Designing a minibinder against a bacterial dihydroorotase

A phenylalanine on a short helix offered the most distinctive foothold at this site on a bacterial dihydroorotase, among hydrophobic loop residues and a scattering of charges. The binder was a helical protein of 67 residues. All structures were computed, and each change in binding reflects a model's assessment of the interface rather than a measurement.

Target sequence, possibly a single domain: MKKLFLTLFFLSFCFLIQAQEKPEIGDELVINAPNGLKYNHIAFPKLNFLVKRGKLANYKNVYGNKVIVDEVISEDNGSSYVVLKKKNGKKFFGILSEVKANYNKSIKSGELSTTNP

Starting binder: DKEIVAEAIKSIFDILITKNKKERSRKISDAIIFIADKIDEIGKPSPQVNMLDAALDILAILSDLND

A model of the two together, with the target as the first chain:
Amino acid sequence: MKKLFLTLFFLSFCFLIQAQEKPEIGDELVINAPNGLKYNHIAFPKLNFLVKRGKLANYKNVYGNKVIVDEVISEDNGSSYVVLKKKNGKKFFGILSEVKANYNKSIKSGELSTTNP
Amino acid sequence: DKEIVAEAIKSIFDILITKNKKERSRKISDAIIFIADKIDEIGKPSPQVNMLDAALDILAILSDLND
């Protein structure tokens, strides 16, 4: 009886974790600093472009920015690409109204995080 | 080359005739990323890059107007 109850508890917990891996339209996320010099899972323009047109030498402009999931594009492998807009309605780097990101990889890498209460 | 510039111009006209604001915004952002990647891929000054830069200027204006 105890082992069955514990097994059902762990299965329920695992099911809840799996449900949180799927993004929904309207979800709020936070952009964090990349692990290296650039983002691997958020499709921002390359730094050379940002320097030439945005007068930016790095991605610090987006650190801590809140974004809203505007669209979800599901992949066959169970991962999702999301279209992100800044919550404040401003453009990324003064030029882009939206950007695409691999949701699961962005969360796992720390490039994006969920906004928890 | 000449076909990349033609694609950029076609994208701008497609944006101009798109009535849905959300769809238009998506097309503008996609076009900016596409052209930016093509300029970086070419990697050197050329008349082709100058024309793509002009297309980016137009897209930036369209993005501001779409707000």

The binder's second and third helices faced the target's Phe49, its loop from Ile95 to Glu98, and the surrounding charges. Each trial made replacements in the best design so far and was compared with it.

Trial 1. Changing serine 29 to tryptophan, asparagine 50 to aspartate and aspartate 53 to tyrosine made predicted binding far weaker. Ser29, in helix 2, had hydrogen-bonded to target Ser97. In helix 3, Asp53 had formed a salt bridge with target Arg53, while Asn50 had no steady partner. No reliable complex emerged, perhaps because of the added bulk or lost charge pair.

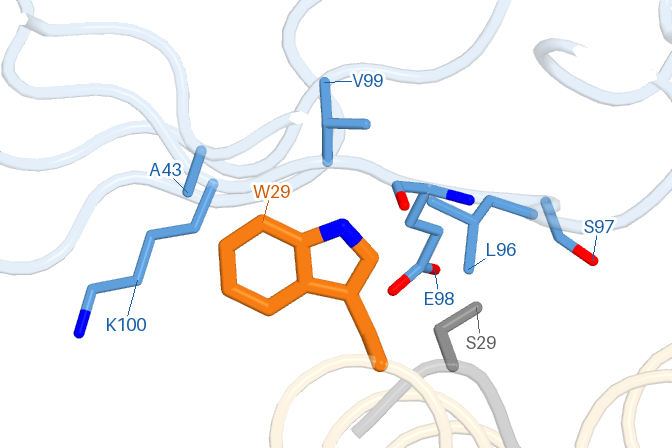
Serine 29 to tryptophan near target Leu96, Ser97 and Glu98, with the old side chain gray, the new one orange and target residues blue. Only one of the repeated predictions is pictured each time, with dashes for its possible hydrogen bonds; the text goes by what most predictions agree on, which may be fewer bonds.

Trial 2. With aspartate 30 to glutamate, isoleucine 32 to arginine and isoleucine 33 to asparagine, all in helix 2, the design ranked far worse. Asp30 had paired with target Lys100. Both isoleucines had rested on target Leu96, and Ile33 also on Pro45. Polar groups probably suited this greasy patch poorly, though the variant's placement was uncertain.

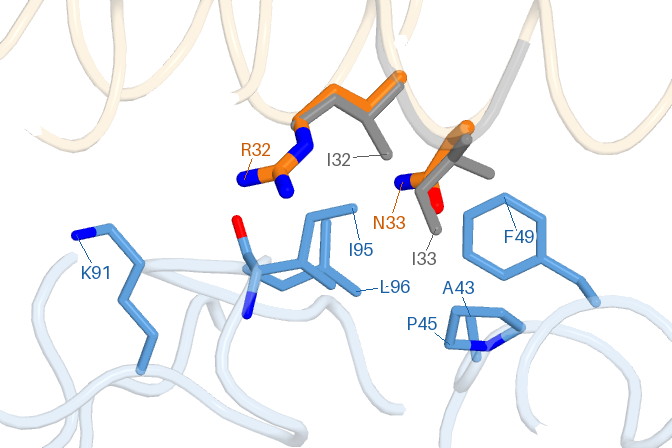
Isoleucine 32 to arginine and isoleucine 33 to asparagine, overlaid on the earlier pose near target Pro45 and Leu96.

Trial 3. Together, serine 29 to asparagine, leucine 56 to aspartate and aspartate 64 to phenylalanine were predicted to be very harmful. Besides altering the partner of target Ser97, they put a charge where Leu56 of helix 3 had lain against target Phe49 and Arg53, and removed Asp64's salt bridge to target Lys91. The model found no convincing arrangement.

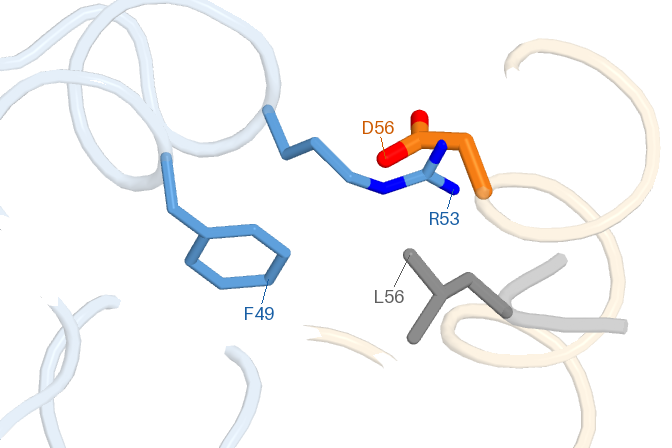
Leucine 56 to aspartate, overlaid on the earlier pose beside target Phe49 and Arg53.

Trial 4. Serine 29 to methionine and serine 63 to glutamine made predicted binding far stronger. Met29 traded the hydrogen bond to Ser97 for packing along target Glu98, Val99 and Lys100. In helix 3, Ser63 had only grazed target Lys91 and Ile95. Gln63 lay against target Leu96 and Ser97, hydrogen-bonding to Ser97 and the backbone of Ile95 and Ser97. Longer reach plausibly outweighed losses elsewhere, including binder Asp40's salt bridge to target Lys46. Both replacements were carried forward, their separate contributions unknown.

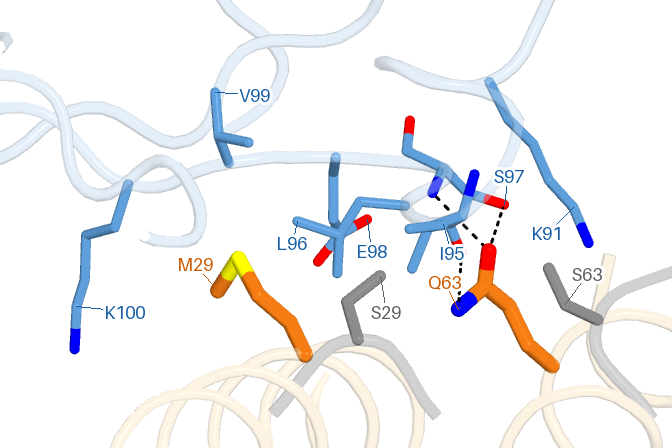
Serine 29 to methionine and serine 63 to glutamine along target Ile95 to Lys100.

Trial 5. The combination of serine 25 to arginine, methionine 29 to leucine and aspartate 53 to tyrosine ranked far worse. Ser25, in helix 2, had by now hydrogen-bonded to target Glu98. Arginine might have paired there, but no dependable pose appeared. Branched leucine may have fitted less well than flexible methionine, and tyrosine again removed the salt bridge to target Arg53.

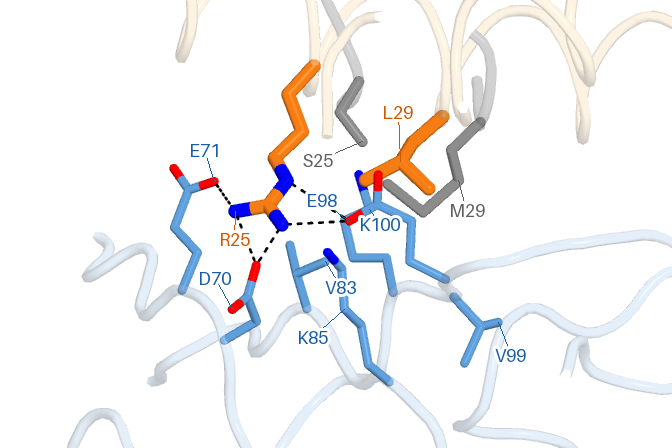
Methionine 29 to leucine and serine 25 to arginine near target Glu71, Glu98, Val99 and Lys100.

Trial 6. Alanine 36 to leucine and aspartate 37 to asparagine, both in helix 2, were predicted to be deleterious. Leu36 kept alanine's contact with target Phe49 and added Pro45 and Ile95. Asn37 hydrogen-bonded to the backbone of target Lys46, a residue that aspartate had scarcely reached. These apparent gains did not explain the result.

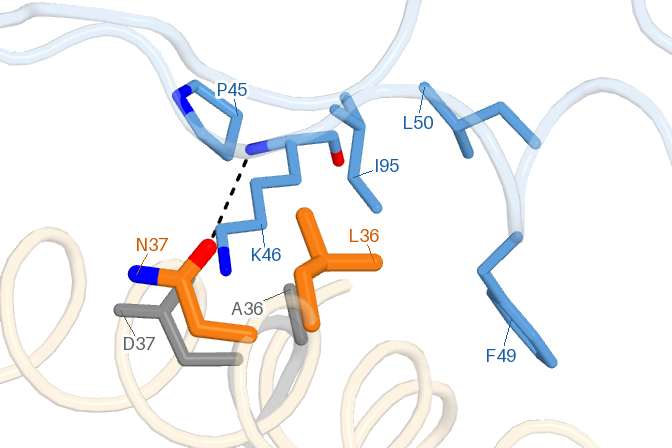
Alanine 36 to leucine and aspartate 37 to asparagine near target Pro45, Lys46, Phe49 and Ile95.

Trial 7. Predicted binding was far weaker after alanine 36 to arginine, leucine 56 to tyrosine and glutamine 63 to tyrosine. Ala36 and Leu56 had both touched target Phe49, and Gln63 had gripped the loop around target Ser97. Crowding or loss of the glutamine's hydrogen bonds could explain why the binder found no settled position.

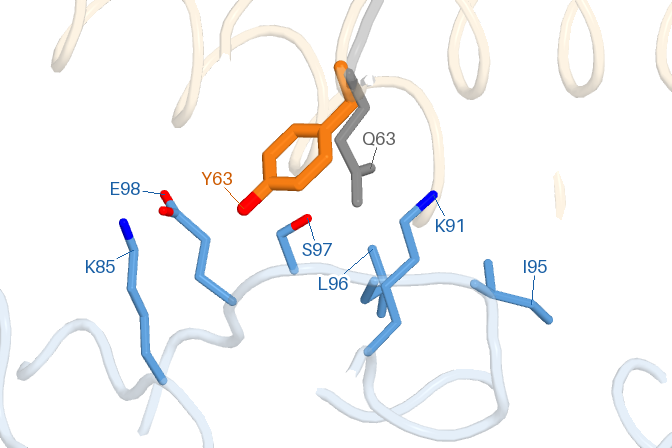
Glutamine 63 to tyrosine, overlaid on the earlier pose near target Ile95, Leu96 and Ser97.

Trial 8. With isoleucine 33 to valine, alanine 36 to leucine and aspartate 37 to asparagine, the design ranked far better. Only the valine distinguished it from trial 6, so that replacement made the difference in this setting. Val33 kept isoleucine's contacts with target Pro45 and Leu96. Leu36 now met target Pro45, Phe49 and Leu50, Asn37 again bonded to the Lys46 backbone, and binder Asp40 regained its salt bridge to Lys46. Trimming one methyl group may have let the helix settle with its larger leucine. All three replacements were kept.

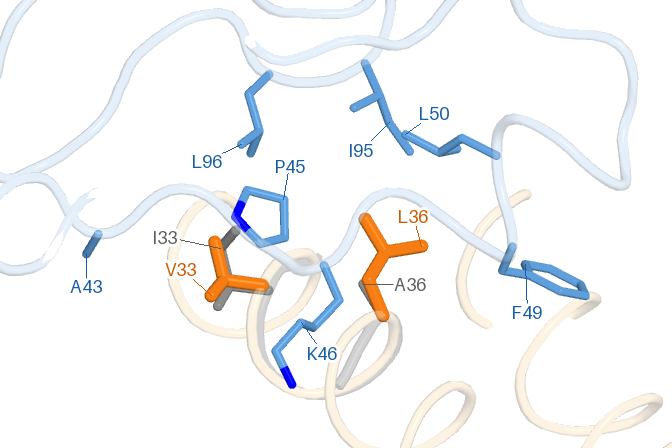
Isoleucine 33 to valine and alanine 36 to leucine near target Pro45, Phe49, Leu50 and Leu96.

Trial 9. Asparagine 37 to threonine with aspartate 53 to valine was predicted to be strongly deleterious, leaving the binder's placement unresolved. Threonine may have been too short to reach the target's Lys46 backbone. Valine could still offer a surface to target Phe49, which Asp53 had touched, but could not pair with Arg53.

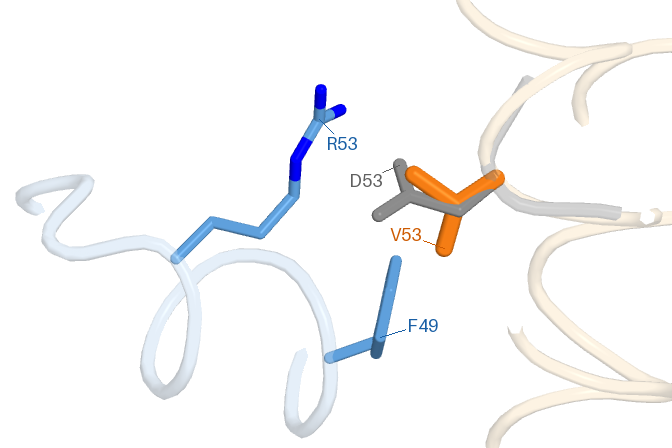
Aspartate 53 to valine, overlaid on the earlier pose beside target Phe49 and Arg53.

Trial 10. Arginine 26 to lysine, aspartate 57 to glutamate and glutamine 63 to aspartate ranked far worse. Arg26, in helix 2, had lain on target Val83 and Glu71 and paired with the latter, while Asp57 had paired with target Arg53. Both charges were preserved, yet no credible complex formed. Aspartate at 63 was shorter than glutamine and could not donate its hydrogen bonds, one possible cause.

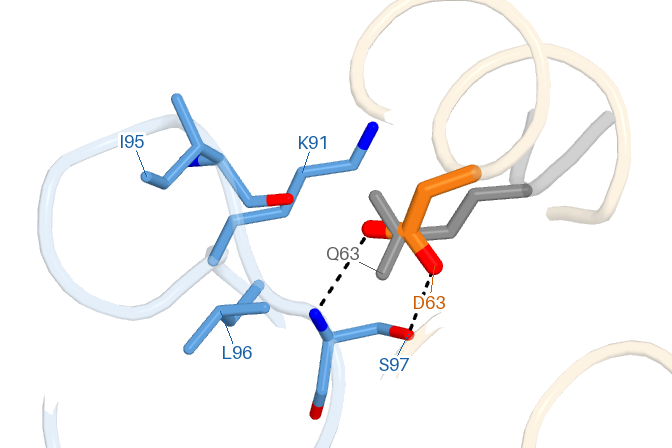
Glutamine 63 to aspartate near target Lys91, Ile95, Leu96 and Ser97.

Trial 11. Changing serine 25 to lysine and valine 33 to leucine greatly weakened predicted binding. Ser25 had bonded to target Glu98, and Val33 had sat against target Pro45 and Leu96. No trustworthy pose remained. Leucine may have crowded the spot where valine fitted, though the long lysine could equally have been responsible.

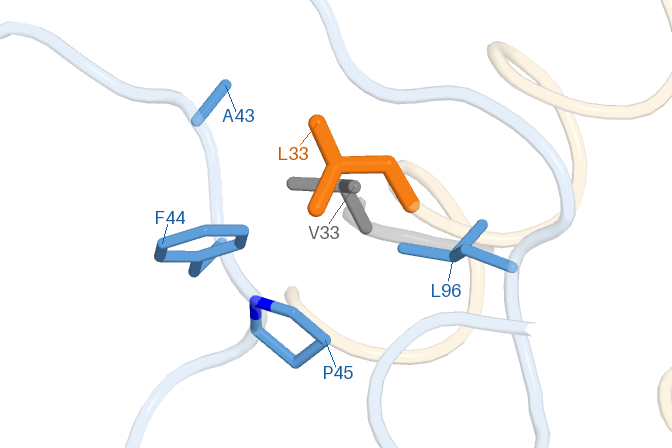
Valine 33 to leucine near target Ala43, Pro45 and Leu96.

Trial 12. Arginine 26 to serine and methionine 29 to lysine were predicted to be highly harmful. Serine gave up the salt bridge to target Glu71 and the reach to Val83. Lysine put a positive charge where methionine had packed on target Val99 and Lys100, possibly repelling the latter. The variant could not be placed with confidence.

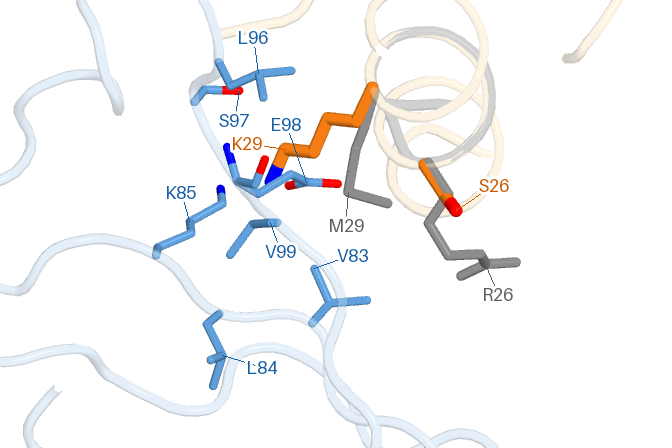
Methionine 29 to lysine and arginine 26 to serine, overlaid on the earlier pose near target Val83, Glu98 and Val99.

Trial 13. The design ranked far worse with arginine 26 to lysine, asparagine 37 to glutamate and glutamine 63 to alanine. Lysine lacked the flat guanidinium of the arginine beside target Glu71, and the other replacements removed amides that had bonded to target backbone at Lys46, Ile95 and Ser97. Any of these might account for the ill-defined complex.

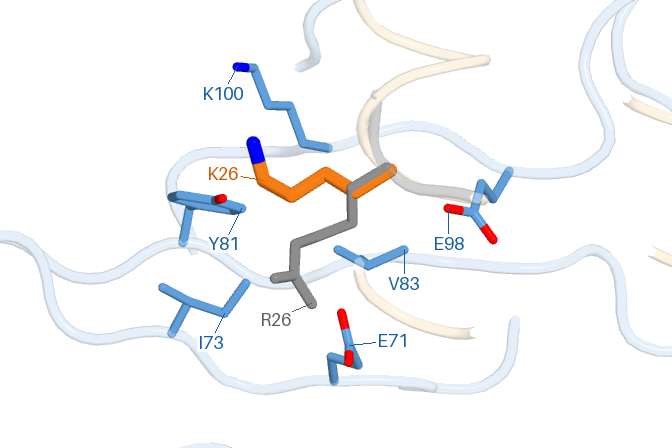
Arginine 26 to lysine, overlaid on the earlier pose near target Glu71, Val83 and Glu98.

Trial 14. In helix 3, valine 49 to phenylalanine, leucine 56 to phenylalanine and aspartate 64 to glutamate weakened predicted binding. Both rings kept their predecessors' contact with target Phe49, binder Phe56 added target Leu50 and Arg53, and Glu64 still paired with target Lys91. However, binder Lys22 lost its salt bridge to target Asp70, and binder Arg26 its packing on Glu71 and Val83. Bulk at one end may have tilted the other away.

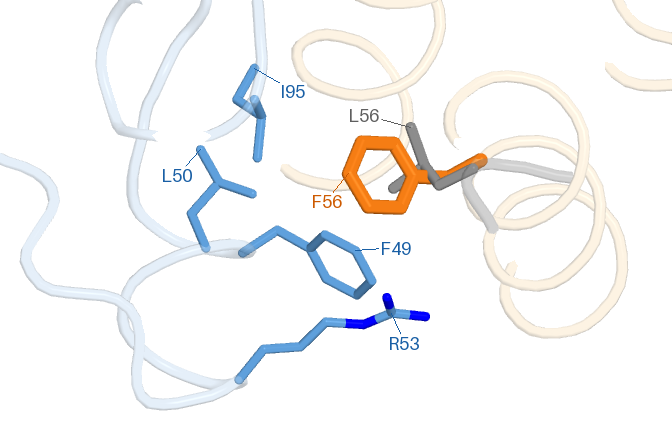
Leucine 56 to phenylalanine near target Phe49, Leu50 and Arg53.

Trial 15. Predicted binding became far weaker with arginine 26 to lysine, isoleucine 32 to valine and glutamine 63 to methionine. The contact with target Glu71 was altered again, and valine offered less surface than the isoleucine on target Ile95 and Leu96. Methionine had glutamine's length without its amide, so reach alone may have been insufficient. No clear pose was available to settle this.

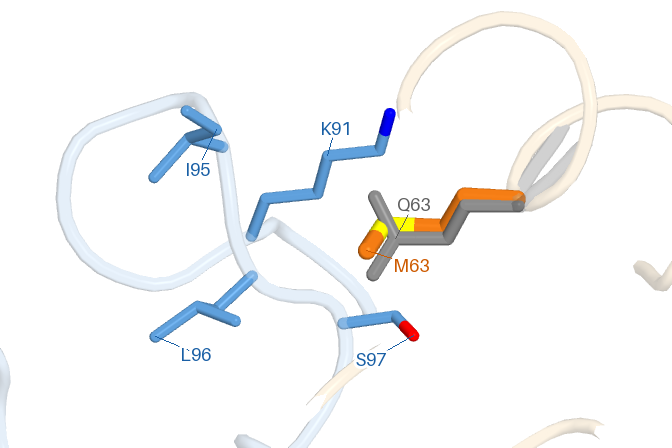
Glutamine 63 to methionine, overlaid on the earlier pose near target Ile95, Leu96 and Ser97.

Trial 16. Valine 33 to leucine, valine 49 to alanine and glutamine 63 to glutamate together ranked far worse, with an uncertain binding position. The first added bulk beside target Pro45 and Leu96, and the second withdrew it from target Phe49. Glutamate matched glutamine's shape but could not donate a hydrogen bond, probably a poor fit for the backbone around target Ser97.

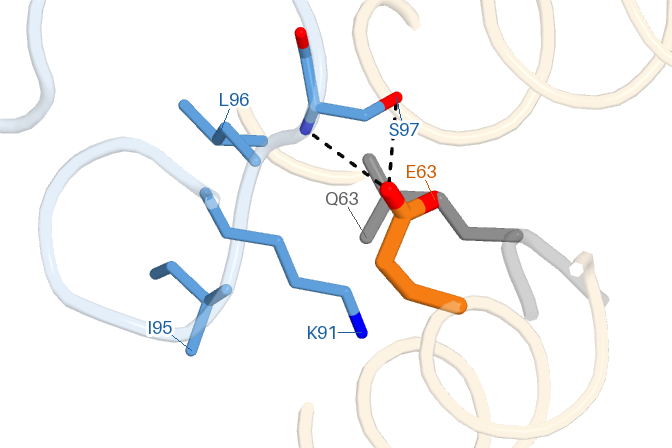
Glutamine 63 to glutamate near target Lys91, Ile95, Leu96 and Ser97.

Trial 17. Aspartate 30 to asparagine and leucine 36 to tyrosine were predicted to be severely deleterious. The first neutralized the partner of target Lys100. The second brought a large ring to leucine's place among target Pro45, Phe49 and Leu50, perhaps overfilling it. The model gave no reliable arrangement.

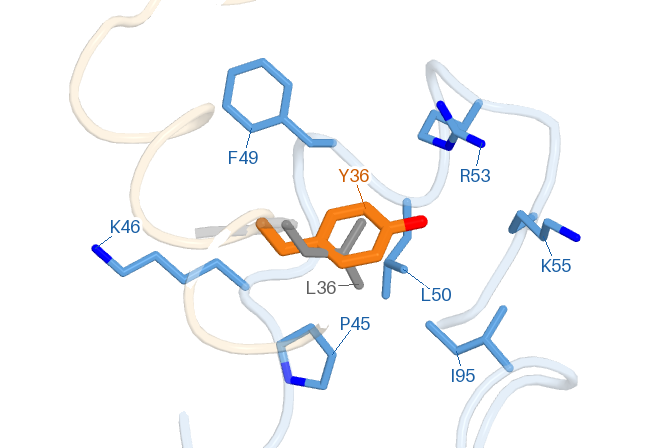
Leucine 36 to tyrosine near target Pro45, Phe49 and Leu50.

Trial 18. After aspartate 40 to valine and aspartate 53 to glutamate, predicted binding was much weaker. Asp40, in helix 2, had paired with target Lys46 and hydrogen-bonded to Asn48, neither of which valine could do. Glutamate kept the charge facing target Arg53 but lengthened the side chain. With the pose in doubt, the effects could not be separated.

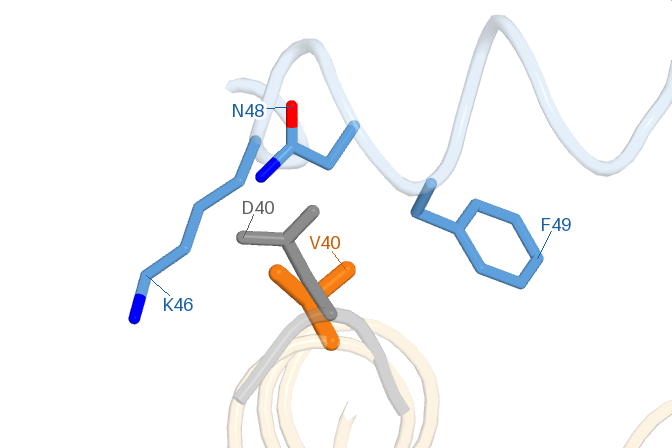
Aspartate 40 to valine near target Lys46, Asn48 and Phe49.

Trial 19. Leucine 36 to alanine with asparagine 37 to glutamate ranked far worse and yielded no well-defined complex. Alanine had served earlier, but alongside Ile33. With the smaller Val33, it may have left too little surface against target Pro45, Phe49 and Leu50. Glutamate also removed the amide that had bonded to the target's Lys46 backbone.

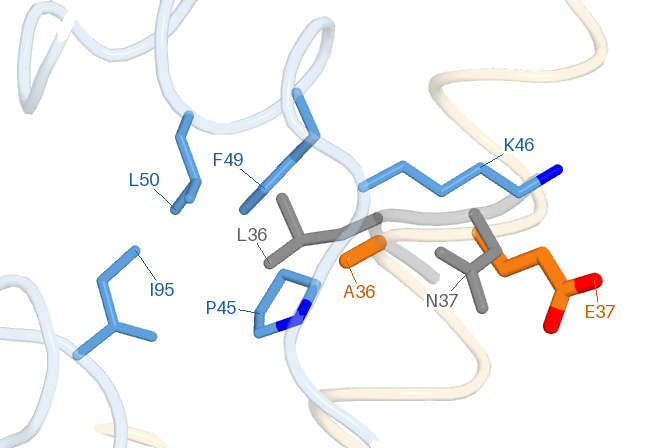
Leucine 36 to alanine and asparagine 37 to glutamate near target Pro45, Lys46, Phe49 and Leu50.

The best design overall came from trial 8. It carried Met29, Val33, Leu36, Asn37 and Gln63, had a confidently predicted interface, and ranked far better than the start.

Final binder: DKEIVAEAIKSIFDILITKNKKERSRKIMDAIVFILNKIDEIGKPSPQVNMLDAALDILAILQDLND

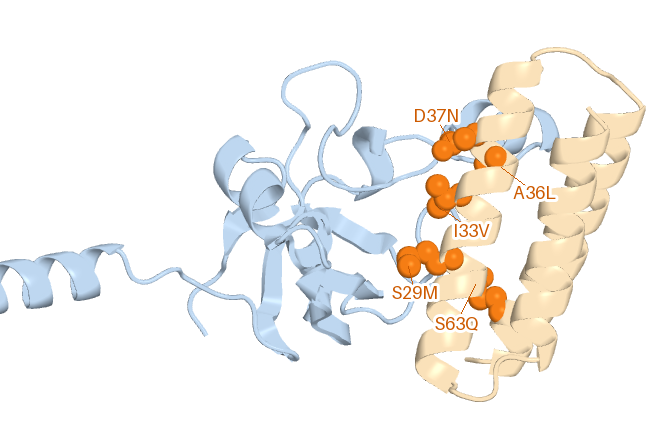
The final complex, with the target pale blue, the binder pale orange and side chains that differ from the start as orange spheres.

The predictions favored a closely fitted aliphatic center on the binder. Ile32, Val33 and Leu36 covered the target patch of Pro45, Phe49, Leu50, Ile95 and Leu96, while the binder's Ile39, Val49 and Leu56 surrounded target Phe49. Sizes had to be chosen together, since Leu36 with Asn37 was predicted to be helpful only once position 33 shrank to valine. Beside this center, the favored design laid a flexible methionine at 29 along target Glu98 to Lys100 and used neutral amides at 37 and 63 to bond to target backbone.

At the rim, it kept binder Lys22 and Arg26 facing target Asp70 and Glu71, and a small serine at 25 facing Glu98. Its aspartates met target Lys100 (from position 30), Lys46 (from 40), Arg53 (from 53 and 57) and Lys91 (from 64). Because replacements came in groups, most individual preferences remain inferences. The predictions argued against charges or aromatic rings in the center, giving up the rim's salt bridges, and replacing the amides at 37 and 63.